The site on this target is built around a tryptophan, its broad indole set among phenylalanine, leucine, proline and alanine side chains. Charged residues lie around this greasy surface, so a binder has to bury oil in the middle and match charges toward the edges. The target is an NmrA-like domain-containing protein from Streptosporangiaceae, and the sequence used may be only one domain of it.

Target sequence: MENYTGAYHLHDATVATAFAADVPQQVMAVDDVGAFAALAFAQPGEWIGRAVDLAGDELTPRQIAAAISEAVGRPLPYIQIPIEAIAQIGEEFAFAYTWLNERGYRAGLPFTRVLHPGLIDLRTWLQRTGAAQITGFLAAQDTAKQDR

The binder is a 94-residue minibinder. The run began from this sequence:

Starting design: NPPPSPLFLFGFVFRLRLRRSPNRLTLIIGFPFFDDDDVEVDEDVDDDDVEVEAADDDDIFDAVDAFVLLLDPDNGKDRPPKGKVIIRRDDDDQ

A model of the two together, with the target as the first chain:
């Protein structure tokens, strides 16, 4: 979730990633990753012998852009960055985006919510912290454009 | 214009594995796209990995936060989306 506060996902008042706009993506707050790690140590019987994929929410990039736009009160359309542009940054990044675009995410959200009832979704993260962080970033970005 | 951060192109997609050995629990946090399906993940520490001995839950949260920061190039320790976090904890009093 915090990756949607960085300059790379917010470009010129757009939400821009290499994900296909209508393919569901799974996201998770960083604090919930820590909470699940602590739960694994507290309840080893539920975790030993499993490969558990983590998610707090599942949305398409189009839905994510819509949720962010609503939360910050300004239109932020979604644009997909070509994989070729990502490959210029690093082949491992292009591999990761390609893998996720083709195979999707594997977390079972009903299961993860049973394990951690305090698990937050994207809307809750935006309400608590994300909207303020994104609004501040956009305000700083607007100021930089005016200085040009 | 600062260059775009490679970490911000990449959503947090993590897979957790917990292993038990005598008097010890080992938690491995990694990325699913470098973890072959149904293949056991090696506990060996590579140059890209973070290893932490955790005494309590605060150490666990700190290890996760440190791993996330290592993925952010603005903190000067940038890594591609690879590597794992290995968190170890004693298992005789839970």
């Amino acid at each position: 979730m915090e990756n949607y506060t960085g300059a790379y996902h917010l470009h010129d008042a757009t939400v821009a990633t290499a994900f296909a706009a209508d393919v569901p993506q799974q996201v998770m707050a960083v604090d919930d990753v820590g909470a699940f790690a602590a739960l694994a140590f507290a309840q080893p019987g539920e975790w030993i012998g499993r490969a558990v994929d983590l998610a707090g929410d599942e949305l398409t990039p189009r839905q994510i852009a819509a949720a962010i736009s609503e939360a910050v009160g300004r239109p932020l359309p979604y644009i997909q960055i070509p994989i070729e542009a990502i490959a210029q940054i690093g082949e491992e990044f292009a591999f990761a985006y390609t893998w996720l675009n083709e195979r999707g995410y594997r977390a079972g959200l009903p299961f993860t919510r049973v394990l951690h009832p305090g698990l937050i979704d994207l809307r809750t993260w935006l309400q608590r912290t994300g909207a303020a962080q994104i609004t501040g970033f956009l305000a700083a970005q607007d100021t930089a454009k005016q200085d040009r | 214009n600062p260059p775009p951060s490679p970490l911000f192109l990449f959503g947090f997609v993590f897979r957790l594995r917990l292993r038990r050995s005598p008097n010890r629990l080992t938690l491995i946090i990694g990325f699913p796209f470098f973890d072959d399906d149904d293949v056991e993940v090696d506990e060996d520490v590579d140059d890209d990995d973070v290893e932490v001995e955790a005494a309590d839950d605060d150490d666990i949260f700190d290890a996760v936060d440190a791993f996330v920061l290592l993925l952010d190039p603005d903190n000067g320790k940038d890594r591609p989306p690879k590597g794992k976090v290995i968190i170890r904890r004693d298992d005789d009093d839970q």

The tryptophan is W47 of the target. In the starting model, the binder's L16 and L18, on its first strand, lay against it. L25 and L27 on the second strand covered the target's F41 with help from I60 on the first helix, while the binder's F33 and F34 reached the target's F95, A96 and W99. At the edges, the binder's R15 paired with the target's D53, D37 with R106, and K82 with E92. Every structure and every verdict here comes from a model, and none has been checked at the bench.

## L70W

L70W, compared with the starting design, is predicted to preserve affinity for the target, so the start remained the incumbent. L70 sits on the binder's first helix and had no steady contact with the target. The much larger tryptophan found none either. The likely reason is simply that this position lies out of the target's reach, so a change of size there has little to act on.

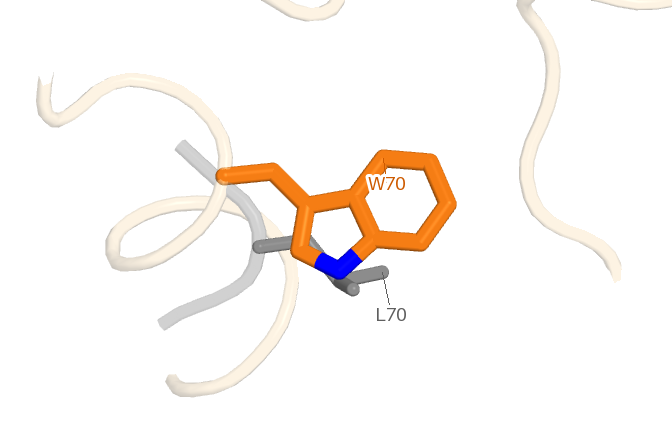
Close-up of L70W, with the old side chain in gray and the new one in orange; no target residue is close enough to be drawn. The close-ups each come from a single predicted structure, whose polar contacts are dashed; a bond that most other predictions lack is treated as absent in the text.

## D72F

Under D72F, predicted binding to the target is better, and this design became the incumbent. D72, in a binder loop, had no steady contact with the target. F72 packed against the target's Y4, probably a good match because both side chains are aromatic. The modelled pose also shifted: the binder's L9 gained a contact with V30, while P6 gave up its contact with I89. The gain therefore may not belong to the new ring alone.

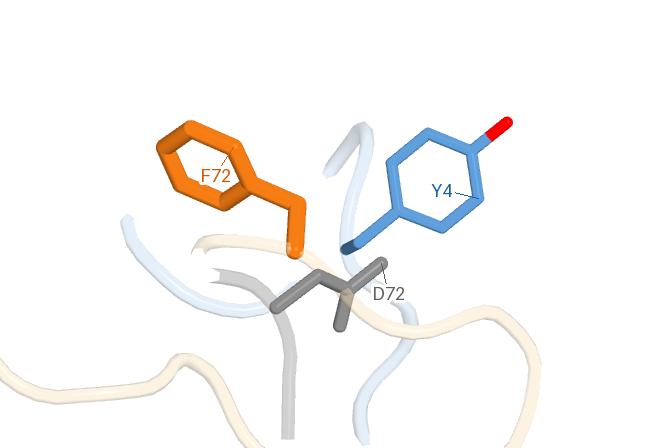
Close-up of D72F, with the target's Y4 drawn.

## P32I

Honestly, the P32I mutant looks like a step backward in the predictions, and the incumbent stayed. P32 is a binder loop residue that rested on the target's W99. I32 had no steady contact there. Isoleucine is just as greasy, so polarity is not the issue; more likely, proline's compact ring suited the tryptophan's flat face better than a branched chain did.

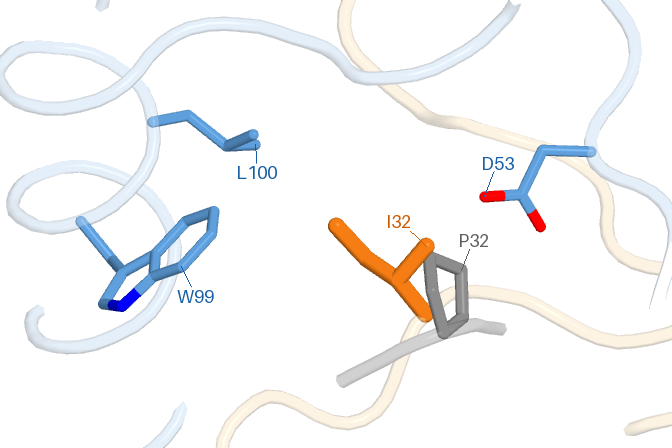
Close-up of P32I, with the target's D53, W99 and L100 drawn.

## F14K

F14K, compared with the incumbent, is predicted to reduce affinity for the target by a large margin, and it was not kept. In the binder's loop before the first strand, F14 packed on the target's V33 while its backbone paired with that of L54. K14 kept the backbone pairing, and its side chain hydrogen-bonded to the backbone of Q26 and lay against L54 and Y105. The contact with V33 was gone. A charged side chain probably pays too much to be buried here, even with a new hydrogen bond. The pose shifted as well, and the binder's L9, F10 and P32 lost contacts with V30, I64 and W99 respectively.

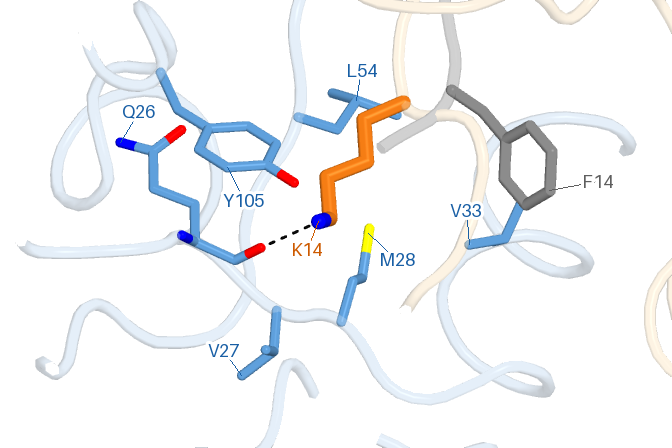
Close-up of F14K, with the target's Q26, V27, M28, V33, L54 and Y105 drawn.

## P6R

Under P6R, predicted binding to the target is essentially unaffected, and the incumbent was retained. P6 lies near the start of the binder, where its backbone hydrogen-bonded to the target's W125. With arginine that bond was missing, and R6 made only a glancing contact with H9. The contacts do not say why the loss cost so little; perhaps that one bond carried little weight in the prediction.

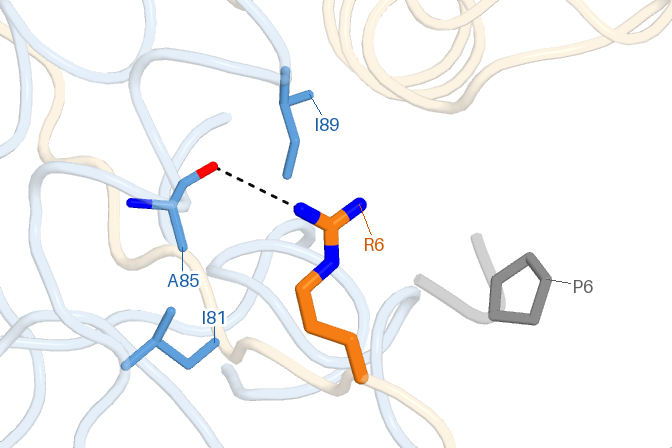
Close-up of P6R, the old binder laid onto the new pose, with the target's I81, A85 and I89 drawn.

## R20I

Honestly, the R20I mutant looks like a large step backward by prediction, so the incumbent held. R20, on the binder's first strand, lay along the target's I48. With isoleucine, the modelling gave no placement of the binder that could be trusted, so there are no new contacts to interpret. An isoleucine beside I48 sounds reasonable on polarity alone, and the old contact does not explain so large a drop.

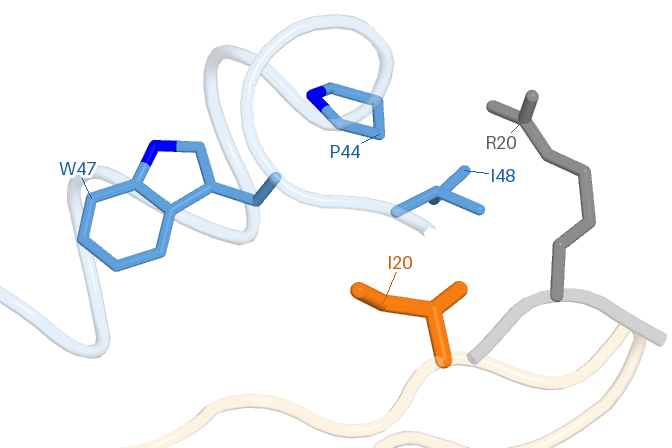
Close-up of R20I, the variant laid onto the earlier design's pose, with the target's P44, W47 and I48 drawn.

## I60Q

I60Q, compared with the incumbent, is predicted to reduce affinity for the target greatly, and it was set aside. I60, on the binder's first helix, packed against the target's A37, A38 and F41. In a shifted pose, Q60 touched G34 and A35 instead. The probable cost is a polar amide placed where a greasy side chain had been buried. The binder's V64 picked up V30 and the side chain of R89 hydrogen-bonded to the backbone of F41, but F10 lost V27 and I64, and P32 lost W99.

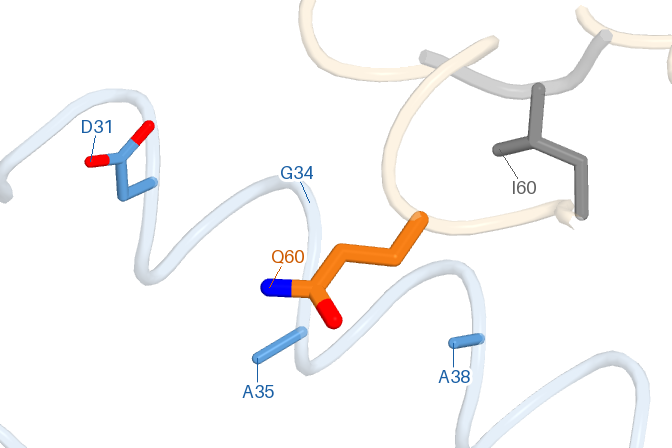
Close-up of I60Q, the old binder laid onto the new pose, with the target's D31, G34, A35 and A38 drawn.

## F33D

Under F33D, predicted binding to the target is worse, and the incumbent stayed in place. F33, a binder loop residue, packed on the target's F95, A96 and W99. D33 held none of them steadily, presumably because a short, charged side chain cannot replace an aromatic ring on a greasy surface. The neighboring F34 partly filled in, packing on A96 and hydrogen-bonding through its backbone to W99. Elsewhere in the shifted pose, the binder's L9 and F10 lost contacts with V30, V27 and I64.

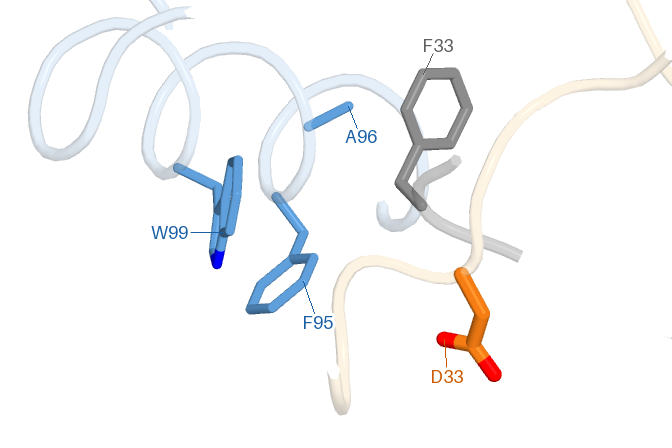
Close-up of F33D, with the target's F95, A96 and W99 drawn.

## L18E

Honestly, the L18E mutant looks like a big step backward in the modelling, and the incumbent was unchanged. L18, on the binder's first strand, sat in the center of the greasy patch, against the target's A40, F41, P44, W47 and I48. E18 kept no steady contact with any of them. A negative charge is likely a poor fit among side chains that offer it no partner. The pose moved too, and the backbone pairing between the binder's F14 and the target's L54 was lost.

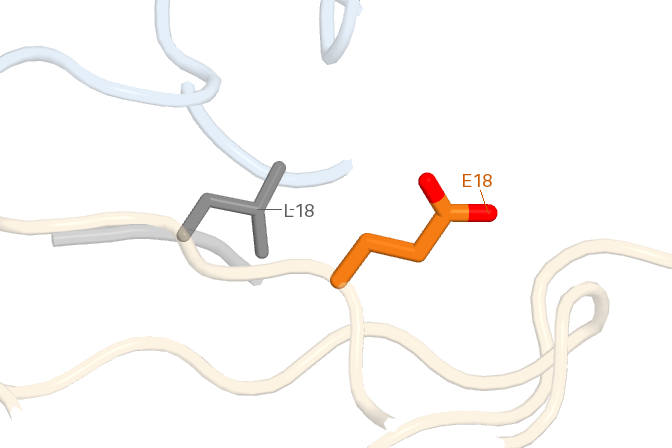
Close-up of L18E, the old binder laid onto the new pose; no target residue is close enough to be drawn.

## F12D

F12D, compared with the incumbent, is predicted to reduce affinity for the target, and it was not carried forward. F12, in the binder's loop before the first strand, packed on the target's A96 and L100. In a shifted pose, D12 hydrogen-bonded to N3 and lay against N3 and V27. The new polar contact probably did not repay the loss of a large ring from a greasy spot. The binder's L9 also lost V30, and F10 exchanged V27 and I64 for F93.

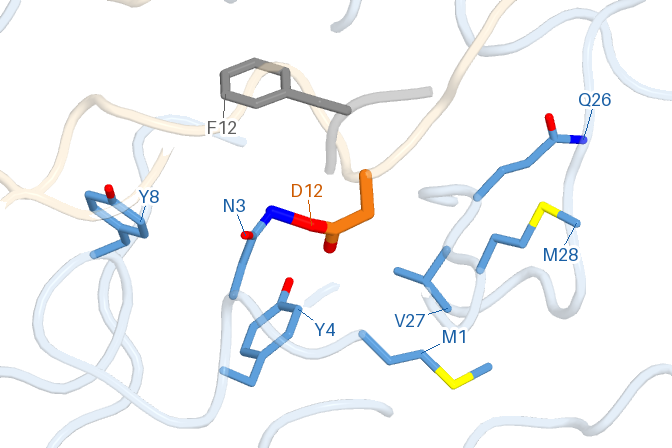
Close-up of F12D, with the target's M1, N3, Y4, Y8, Q26, V27 and M28 drawn.

## P6S

Under P6S, predicted binding to the target is better, and D72F + P6S became the incumbent. The backbone at position 6 kept its hydrogen bond to the target's W125 and added one to Q133, and the serine side chain hydrogen-bonded to Q133 as well. A small side chain with a hydroxyl plausibly suits a polar glutamine. The binder's P2 also came to rest on Q133 and V13 on M28, while F10 let go of V27.

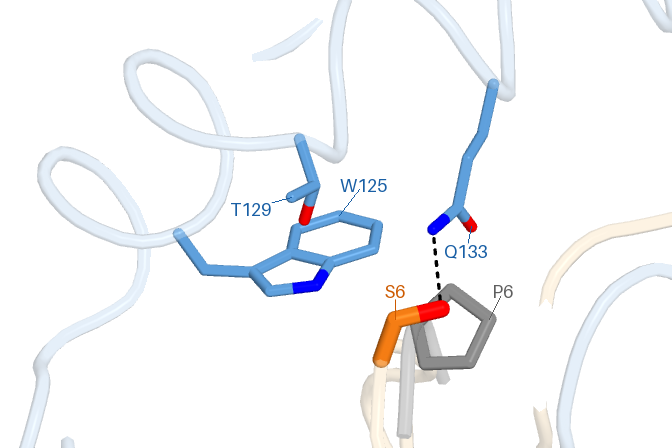
Close-up of P6S, with the target's W125, T129 and Q133 drawn.

## R89L

Honestly, the R89L mutant looks like a step backward by prediction, so the incumbent kept its place. R89, on the binder's fourth strand, packed on the target's F41, and L89 did the same. The contact at the site therefore does not explain the drop. Farther away, the binder's P2 lost Q133, L9 lost M28 and V13 lost V27, while V64 gained G34; whether the substitution caused those changes is unclear.

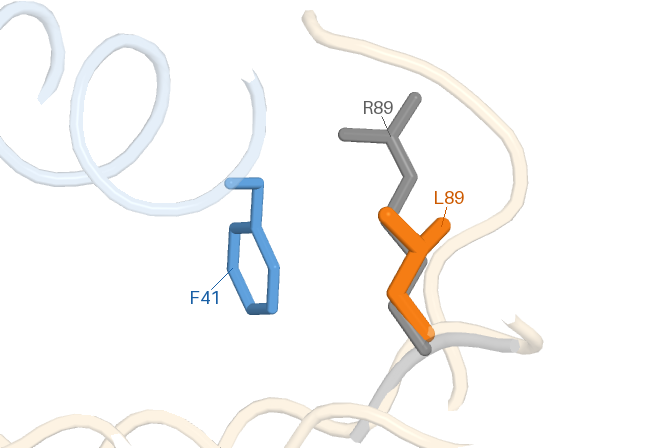
Close-up of R89L, with the target's F41 drawn.

## L18R

L18R, compared with the incumbent, is predicted to reduce affinity for the target severely, and it was dropped. L18 still covered the target's A40, F41, P44, W47 and I48; R18 kept only I48. Arginine is long enough to reach, but its charge is probably unwelcome in so greasy a place. In the shifted pose, the binder's S6 also lost its hydrogen bonds to Q133, both backbone and side chain.

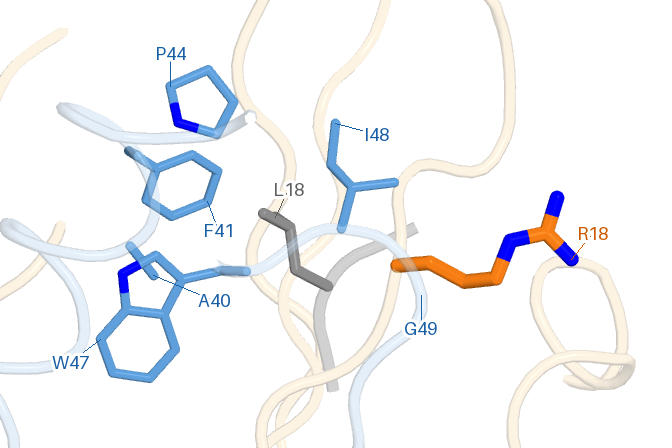
Close-up of L18R, with the target's A40, F41, P44, W47, I48 and G49 drawn.

## P80L

Under P80L, predicted binding to the target is worse, and the incumbent stood. P80, in a binder loop, packed on the target's E92 and F93, and L80 touched the same two residues. Next door, P81 lost its contact with F93, while the binder's F10 gained V27 and R20 gained P44. Proline is the more rigid residue, so the loop may have relaxed slightly, but the contacts do not settle it.

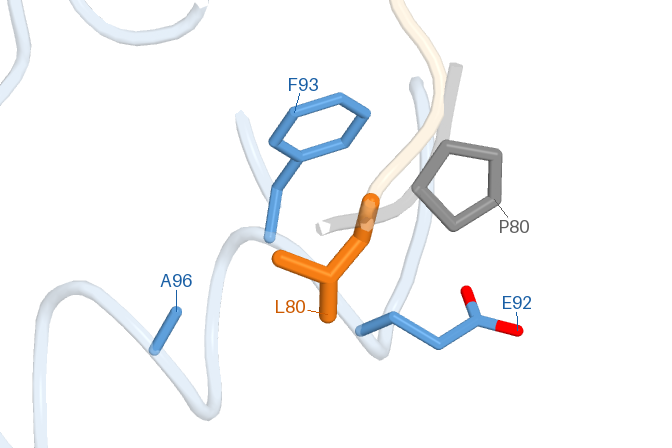
Close-up of P80L, with the target's E92, F93 and A96 drawn.

## D65R

Honestly, the D65R mutant looks like a large step backward in the predictions, and the incumbent was kept. D65, on the binder's first helix, only grazed the target's V30. R65 formed a salt bridge with D31, which on charge alone should have helped. The pose shifted, however, and the backbone of the binder's S6 lost its hydrogen bonds to W125 and Q133, while P2 lost Q133. Those losses may outweigh the new salt bridge, though the contacts cannot prove it.

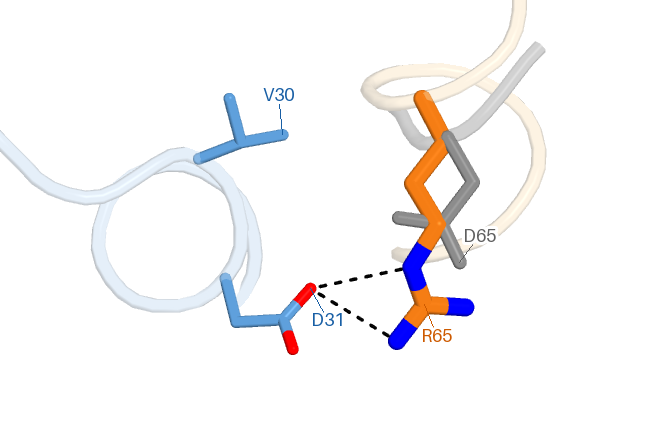
Close-up of D65R, with the target's V30 and D31 drawn.

## The best design and what the target wants

The best design overall is D72F + P6S, predicted to be far better than the start.

Final design: NPPPSSLFLFGFVFRLRLRRSPNRLTLIIGFPFFDDDDVEVDEDVDDDDVEVEAADDDDIFDAVDAFVLLLFPDNGKDRPPKGKVIIRRDDDDQ

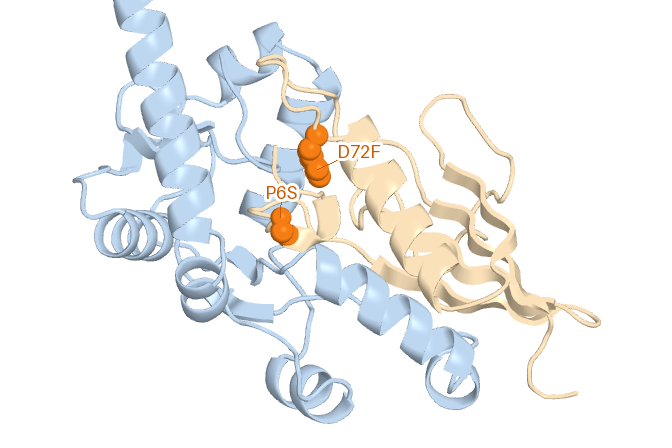
The whole final complex, target in pale blue and binder in pale orange, with the side chains that differ from the start as orange spheres.

The predictions favor a binder that keeps its center greasy. Position 18 matters most clearly: it faces F41, W47 and their neighbors, and neither a negative nor a positive charge was tolerated there, so a leucine-like side chain is the safe choice. Position 60 likewise favors a hydrophobic side chain against A37, A38 and F41. Positions 12, 14 and 33 favor phenylalanine over the charged residues tried, even where those found new hydrogen bonds.

Proline is favored at position 32, against W99, and at position 80, near E92 and F93, though the reason at 80 is uncertain. Arginine is favored at 20 and 89, but their contacts do not show why.

Toward the edges, small changes can pay. An aromatic at position 72 is favored near the target's N-terminal loop, and a serine at position 6 is favored beside Q133, where arginine brought no gain. Position 70 appears indifferent. What to avoid is charge in the greasy center, and trust in any single new contact: D65R gained a salt bridge and was still predicted to be far worse.